The target was a sequence from Pseudomonas glucan 1,4-alpha-maltotetraohydrolase, possibly a single domain of the enzyme. Its binding site was a strand bearing aromatic side chains, together with nearby loops.

Target sequence: MNRISYLLPLSVLLMAILPANGYAGATWTYSLPVNFRCDNGVTTMGYSVYVEGNTKELGNDKAAEAFKLTPSAYPSWTGKVTFLNLKPDDVVTWKCIIRNETNPGDVKDEGPENNVTLSFKSTPQATASF

Starting minibinder, 86 residues: QEAFEAALREPPLGETLMRMLQSMLADAEAAGIDVDNPDREQPYPVPQILPDVSPEERELMERGWEVIRGYSLAELKAMYREAAAQ

Predicted complex (target, then binder):
């Protein structure tokens, strides 16, 4: 072989330490959707059903930052949440809550805690009832 | 596709765009994502720009992302392969 071989070991070491093509500027996460449904969400005026959970999108376990659902066929409430910083097979914990729409600290009810597993292959259906 | 070709012709944005696509498609394949899927609404890679990237490079990557996110993975793969062959 030739002199290029001697330069390759040094160049390879430096490239292994230093950023290379595009990859060095970012890593990649994934946009992973889930369809949520809370059944038996019986509310009074000024209250809605939300999903509270252990991700940013679900409020980091804070009711005041929970994801608001829509009453699709009352008293069932639905919404689609897209998770941005998670990987397939990650498990998200969540629960249905009934919370005041304008006073976020006013929580009237909470359902049981649930899990949903994220997937590349299909949009999971995350369903629970009060 | 016009936004993609316009971005390729604008240095240094074009160079950043190609590095991002190379990294994105390689990571998606390694993760088991179907990079030939024409559906933009399926799970989609999102860049986590590293904190030590300069402000100037971060702006270019953000602009590159705005171009990339307009296309399906199948479209991006085809466009990347065409651009890389030139």
């Amino acid at each position: 072989m030739n002199r290029i071989s001697y330069l390759l070991p040094l160049s390879v070491l430096l490239m292994a330490i230093l950023p290379a093509n595009g990859y060095a500027g970012a890593t990649w996460t994934y946009s992973l959707p889930v369809n949520f449904r809370c059944d038996n969400g019986v509310t009074t005026m000024g209250y809605s059903v939300y999903v509270e959970g252990n991700t940013k999108e679900l409020g980091n376990d804070k009711a005041a930052e929970a994801f608001k659902l829509t009453p699709s066929a009352y008293p069932s409430w639905t919404g689609k949440v897209t998770f941005l910083n998670l990987k397939p097979d990650d498990v998200v914990t969540w629960k249905c809550i009934i919370r005041n729409e304008t006073n976020p600290g006013d929580v009237k009810d909470e359902g049981p805690e649930n899990n949903v597993t994220l997937s590349f292959k299909s949009t999971p259906q995350a369903t629970a009832s009060f | 596709q016009e936004a993609f070709e316009a971005a390729l012709r604008e240095p240094p944005l074009g160079e950043t765009l190609m590095r991002m696509l190379q990294s994105m498609l390689a990571d998606a394949e390694a993760a088991g994502i179907d990079v030939d899927n024409p559906d933009r609404e399926q799970p989609y890679p999102v860049p986590q720009i590293l904190p030590d990237v300069s402000p100037e490079e971060r702006e270019l990557m953000e602009r590159g992302w705005e171009v990339i996110r307009g296309y399906s993975l199948a479209e991006l793969k085809a466009m990347y392969r065409e651009a890389a062959a030139q």

All structures and effects on binding described here were predicted by computation, and none was measured.

In the starting model, binder Tyr44, Val46, Gln48 and Leu50 paired backbone to backbone with target Ser31, Thr29, Thr27 and Gly25, respectively. The binder's second helix covered target Trp28 and Tyr30, and its following loop reached target Phe120.

## Variant 1

The combination p.Asp27Ile, p.Val46Ser, p.Leu50Val and p.Met61Thr ranked worse than the starting design. Binder Asp27 had hydrogen-bonded to target Tyr30, which an isoleucine side chain cannot do, and serine favors a strand less than valine does. Either change might have mattered, but the variant could not be placed reliably on the target.

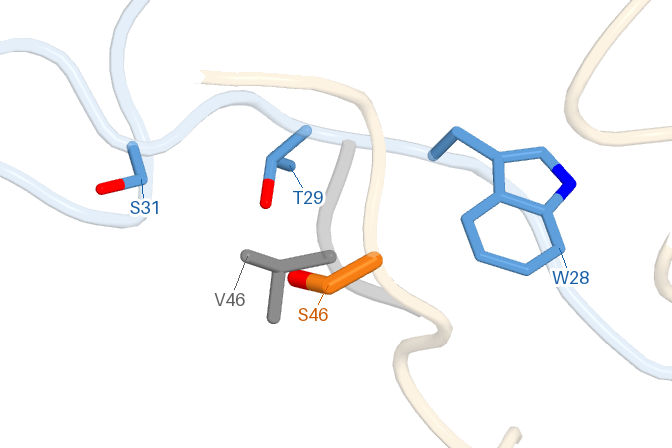
Binder p.Val46Ser, overlaid on the earlier pose near target Trp28, Thr29 and Ser31, with the old side chain gray, the new one orange and target residues blue. Only one of the repeated predictions is pictured each time, with dashes for its possible hydrogen bonds; only those that persist from model to model count as bonds in the text.

## Variant 2

Together, p.Met20Ile, p.Ala31Leu, p.Tyr44Trp and p.Leu50Ser were predicted to be damaging. Binder Ala31 had rested against target Tyr30 and Phe120, where leucine may have been too bulky. Without a dependable model of the complex, this remained conjecture.

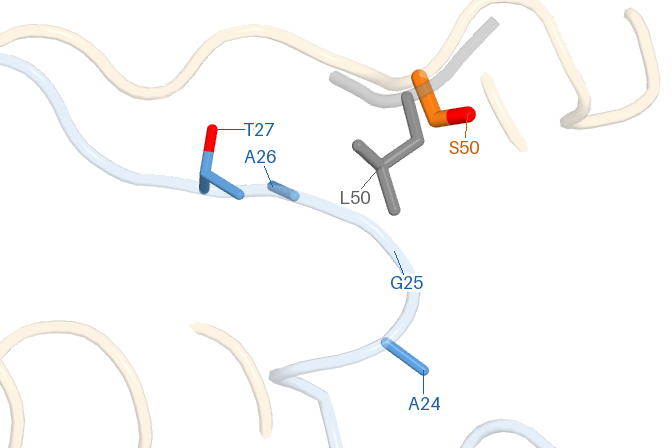
Binder p.Leu50Ser, overlaid on the earlier pose near target Gly25 and Ala26.

## Variant 3

A variant carrying p.Ala28Tyr, p.Ile33Phe, p.Tyr44His and p.Gln48His ranked worse than the start, and its placement was uncertain. Binder Ile33 had packed against target Tyr30 and Phe120, with binder Ala28 just grazing Tyr30, so two added rings could have crowded this patch.

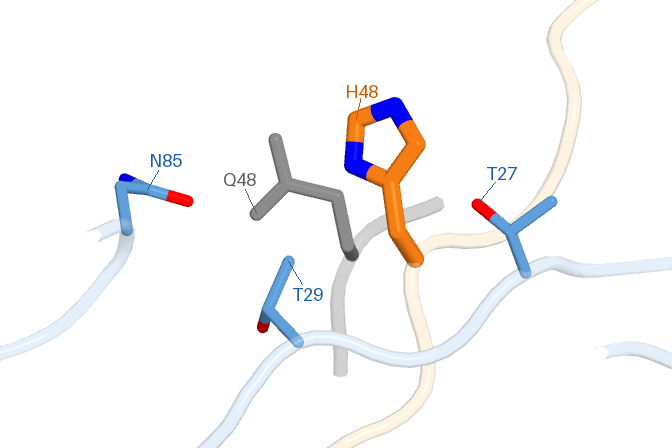
Binder p.Gln48His beside target Thr27, Thr29 and Asn85.

## Variant 4

Introducing p.Met24Ser, p.Asp27Thr, p.Pro45Ile and p.Ile49Met was predicted to be damaging. Binder Met24 and Asp27 had covered target Trp28, while binder Pro45 lay against target Tyr30. Poorer coverage of these rings was a plausible cause, although no trustworthy new contacts emerged.

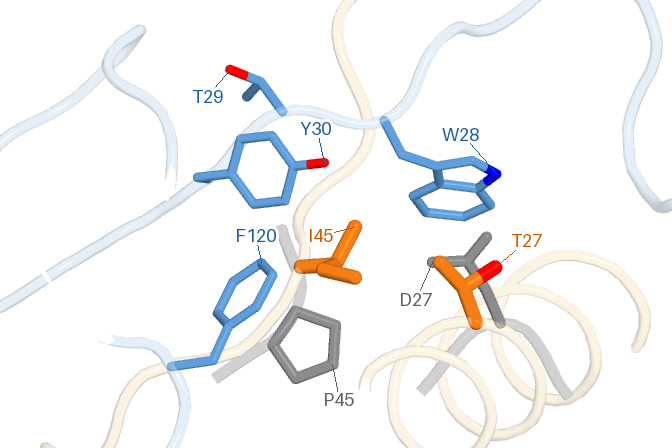
Binder p.Pro45Ile and p.Asp27Thr near target Trp28, Tyr30 and Phe120.

## Variant 5

The pair p.Ser23Leu and p.Gln48Asn ranked worse than the start and gave no well-defined complex. Leucine lacks the hydroxyl with which binder Ser23 probably hydrogen-bonded to target Trp28, and asparagine is a poorer strand former than glutamine. The two effects could not be separated.

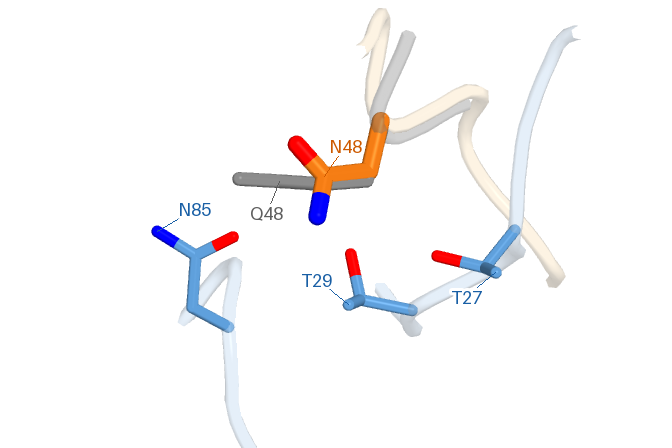
Binder p.Gln48Asn, overlaid on the earlier pose near target Thr27, Thr29 and Asn85.

## Variant 6

The substitutions p.Arg19Glu, p.Asp27Glu, p.Val46Thr and p.Leu50Asp were predicted to be tolerated, ranking about level with the start. Binder Glu27 kept a carboxylate and still hydrogen-bonded to target Tyr30. Binder Thr46, branched like valine, preserved the backbone pairing, as did Asp50, although it lost contact with target Ala26. Binder Glu19 packed against target Tyr23. Conserving the central chemistry probably explained the tolerance, and the starting design remained the best design so far.

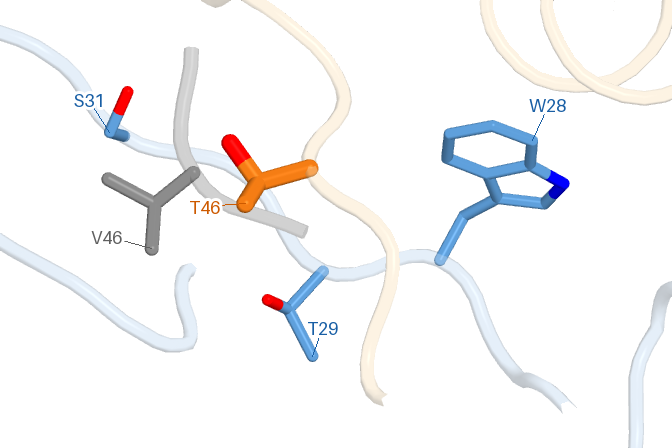
Binder p.Val46Thr beside target Trp28, Thr29 and Ser31.

## Variant 7

With p.Met20Tyr and p.Asp27Tyr, the design ranked worse. Binder Met20 had only brushed target Trp28, whereas Asp27 had engaged both that ring and target Tyr30. Two tyrosines may have overfilled this helix face, but the predicted arrangement was too uncertain to tell.

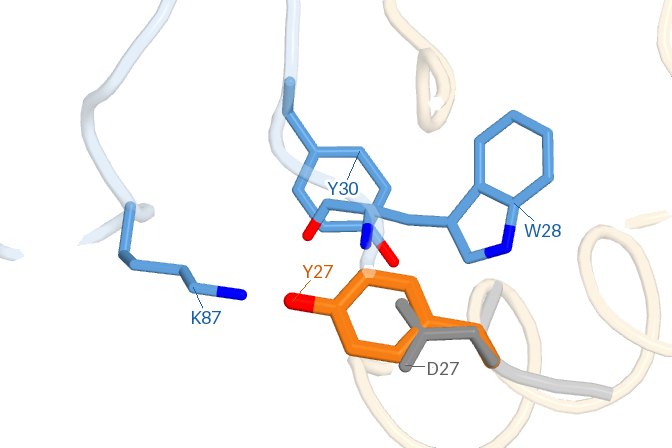
Binder p.Asp27Tyr, overlaid on the earlier pose near target Trp28, Tyr30 and Lys87.

## Variant 8

The set p.Asp27Tyr, p.Gly32Glu, p.Leu50Gln and p.Val53Tyr was predicted to be damaging, with no reliable docking. Besides removing the carboxylate at binder position 27, it altered two residues that had packed against target Gly25. Binder Gly32 had made no lasting contact, but replacing it could have strained its loop.

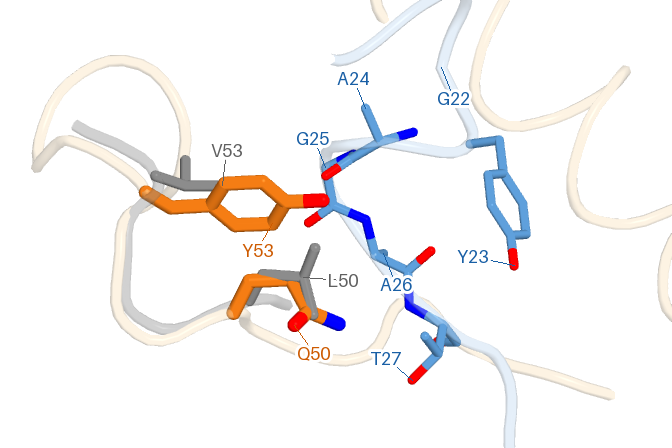
Binder p.Leu50Gln and p.Val53Tyr, overlaid on the earlier pose near target Tyr23, Gly25 and Ala26.

## Variant 9

The loop substitutions p.Glu41Asp and p.Pro43Ala ranked far better than the start. Binder Glu41 had lacked a steady partner, whereas Asp41 formed a salt bridge with target Lys80 and packed against target Pro33. Binder Ala43 retained proline's contact with target Phe120 but not with Leu32. Elsewhere, binder Ala28 and Asp52 gained hydrogen bonds to target Tyr30 and Tyr23, respectively.

The shorter acid may have positioned its charge better, while removing the proline ring may have let the loop settle. Neither substitution was tested alone, and both were carried forward in the new best design so far.

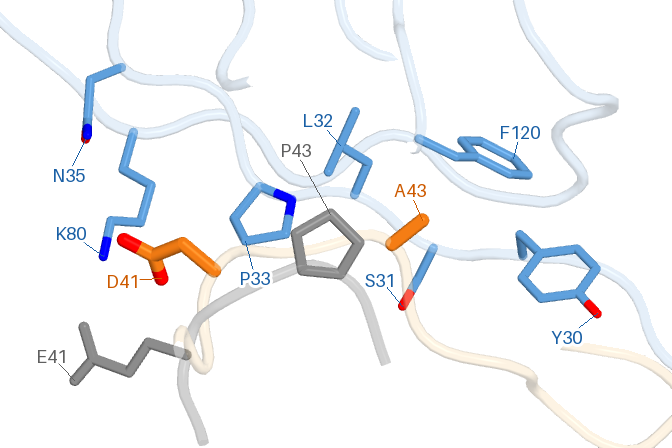
Binder p.Pro43Ala and p.Glu41Asp near target Leu32, Pro33, Lys80 and Phe120.

## Variant 10

Adding p.Arg19Leu and p.Gln48Leu gave a design that ranked far worse than variant 9. Binder Leu48 kept its backbone pairing and packing but lost glutamine's hydrogen bond to target Thr29, suggesting that the threonine hydroxyl favored a polar neighbor. Binder Leu19 gained packing against target Tyr23, but other contacts disappeared, including the bond from binder Ala28 to target Tyr30.

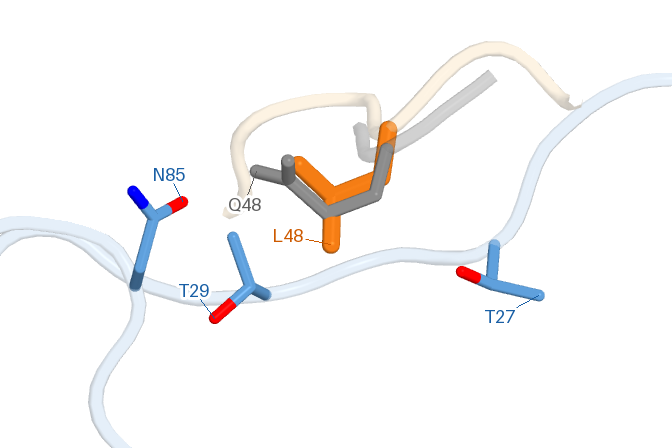
Binder p.Gln48Leu beside target Thr27, Thr29 and Asn85.

## Variant 11

The pair p.Gln22Glu and p.Ala43Leu was predicted to be severely damaging and left the binder's position unresolved. Binder Gln22 had made no consistent contact, while Ala43 had touched target Phe120. Crowding by leucine was therefore plausible, although the added charge could have contributed.

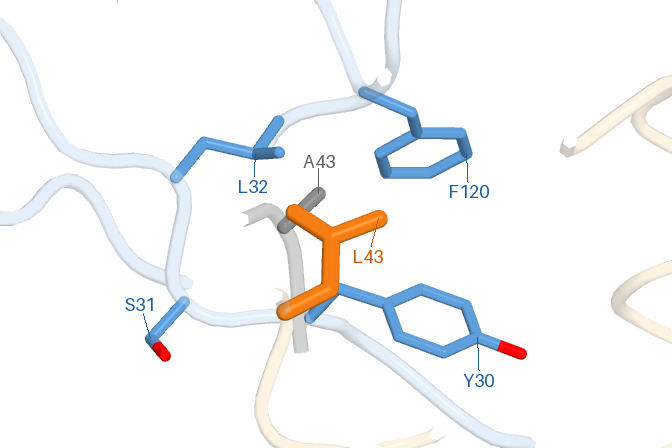
Binder p.Ala43Leu near target Tyr30, Leu32 and Phe120.

## Variant 12

Combining p.Met24Lys with p.Pro47Phe ranked far worse than the best design so far. Both original binder residues had packed against target Trp28. No credible complex was obtained, perhaps because a charge and a bulky ring fitted poorly around that largely nonpolar side chain.

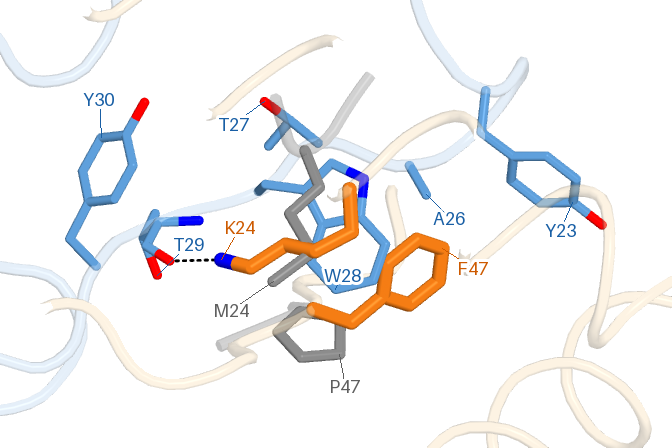
Binder p.Pro47Phe and p.Met24Lys near target Tyr23, Trp28 and Tyr30.

## Variant 13

The substitutions p.Met24Val, p.Asp27Tyr, p.Ala31Tyr and p.Tyr44Ser were predicted to be strongly damaging. Binder Val24 still touched target Trp28, and binder Ser44 maintained the strand pairing. Binder Tyr27 packed against target Trp28 and Tyr30 but lost aspartate's hydrogen bonding, while binder Tyr31 met target Phe120 instead of Tyr30. Aromatic packing apparently did not make up for the lost polar interactions.

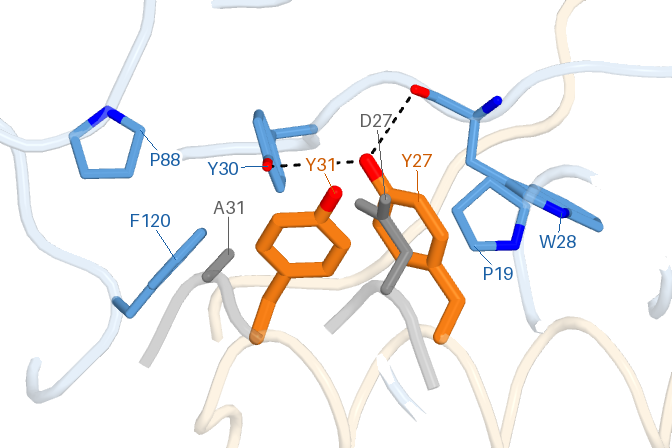
Binder p.Asp27Tyr and p.Ala31Tyr near target Trp28, Tyr30 and Phe120.

## Variant 14

A design with p.Arg19Leu, p.Asp27Asn, p.Ala31Leu and p.Asp52Phe ranked far worse than variant 9. It replaced the binder aspartates that had bonded to target Tyr30 and Tyr23 and enlarged binder Ala31. Its geometry was too uncertain to show which change mattered.

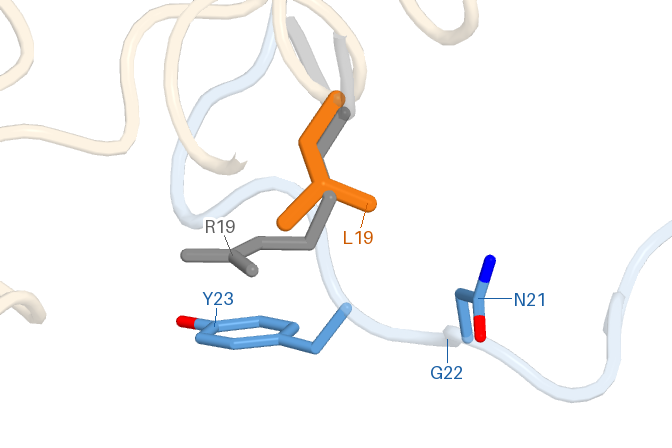
Binder p.Arg19Leu, overlaid on the earlier pose near target Asn21, Gly22 and Tyr23.

## Variant 15

Together, p.Arg19Glu, p.Pro38Gln, p.Leu50Asn and p.Ser72Pro were predicted to be advantageous relative to variant 9. Binder Glu19 packed against target Tyr23, which arginine had scarcely reached. Binder Asn50 retained its backbone bond and packing with target Gly25 but gave up leucine's contacts with target Tyr23 and Ala26. Binder positions 38 and 72 made no steady target contact before or after.

Binder Asp41 also lost its packing against target Pro33, and binder Asp52 its bond to target Tyr23, so the contacts did not clearly explain the gain. All four substitutions were carried forward.

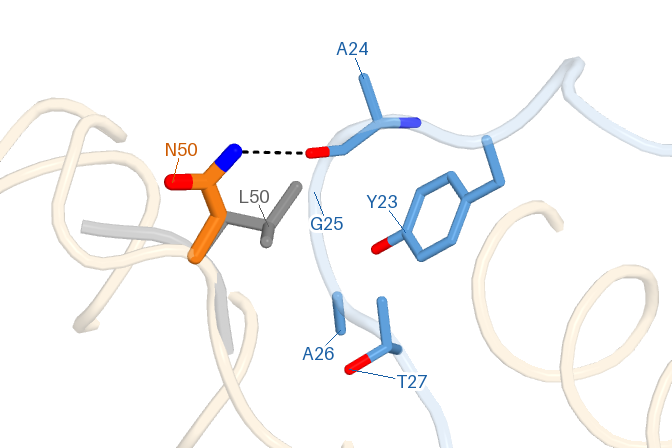
Binder p.Leu50Asn near target Tyr23, Gly25 and Ala26.

## Variant 16

The pair p.Tyr44Arg and p.Met79Lys ranked worse than variant 15. Binder Arg44 kept the backbone bond to target Ser31, binder position 79 stayed out of the interface, and binder Trp65 gained contact with target Trp28. These contacts did not account for the decline, which might have reflected the binder's own packing.

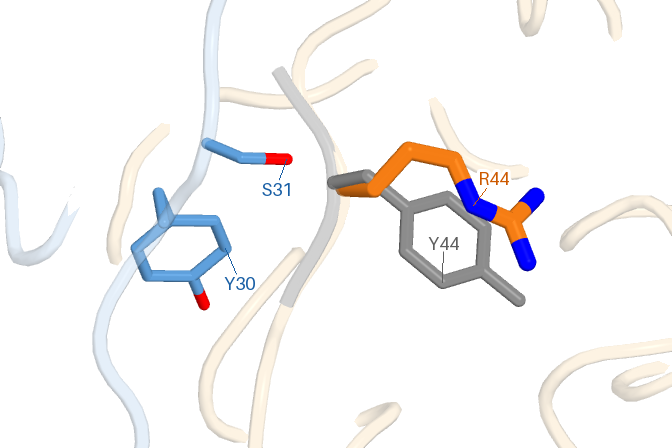
Binder p.Tyr44Arg beside target Tyr30 and Ser31.

## The resulting design

Variant 15 was the best overall and ranked far better than the start. It carried p.Arg19Glu, p.Pro38Gln, p.Glu41Asp, p.Pro43Ala, p.Leu50Asn and p.Ser72Pro, and its interface was predicted with confidence.

Final sequence: QEAFEAALREPPLGETLMEMLQSMLADAEAAGIDVDNQDRDQAYPVPQINPDVSPEERELMERGWEVIRGYPLAELKAMYREAAAQ

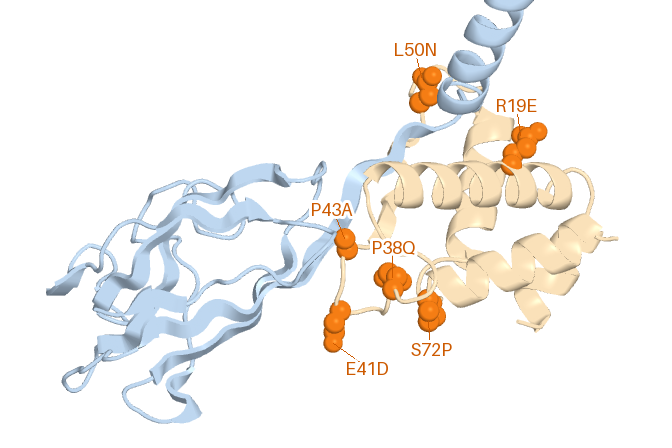
The final complex, with the target pale blue, the binder pale orange and side chains that differ from the start as orange spheres.

The predictions favored a binder whose positions 44, 46, 48 and 50 paired with the target backbone. Position 48 appeared to suit glutamine, which could also bond to target Thr29, while position 50 accepted asparagine or aspartate. Around target Trp28, Tyr30 and Phe120, the best designs kept nonpolar packing from binder Met24, Ala31, Ile33, Pro45 and Pro47, with hydrogen bonds from Ser23 and an acid at position 27. At the edges, they favored binder Asp41 facing target Lys80, accompanied by the small Ala43, and accommodated binder Glu19 beside target Tyr23.

The changes to avoid, all inferred from combined substitutions, were bulky residues at binder positions 28, 31, 43 and 47, polar or charged residues at 24, a nonpolar residue at 48, and loss of the carboxylate at 27.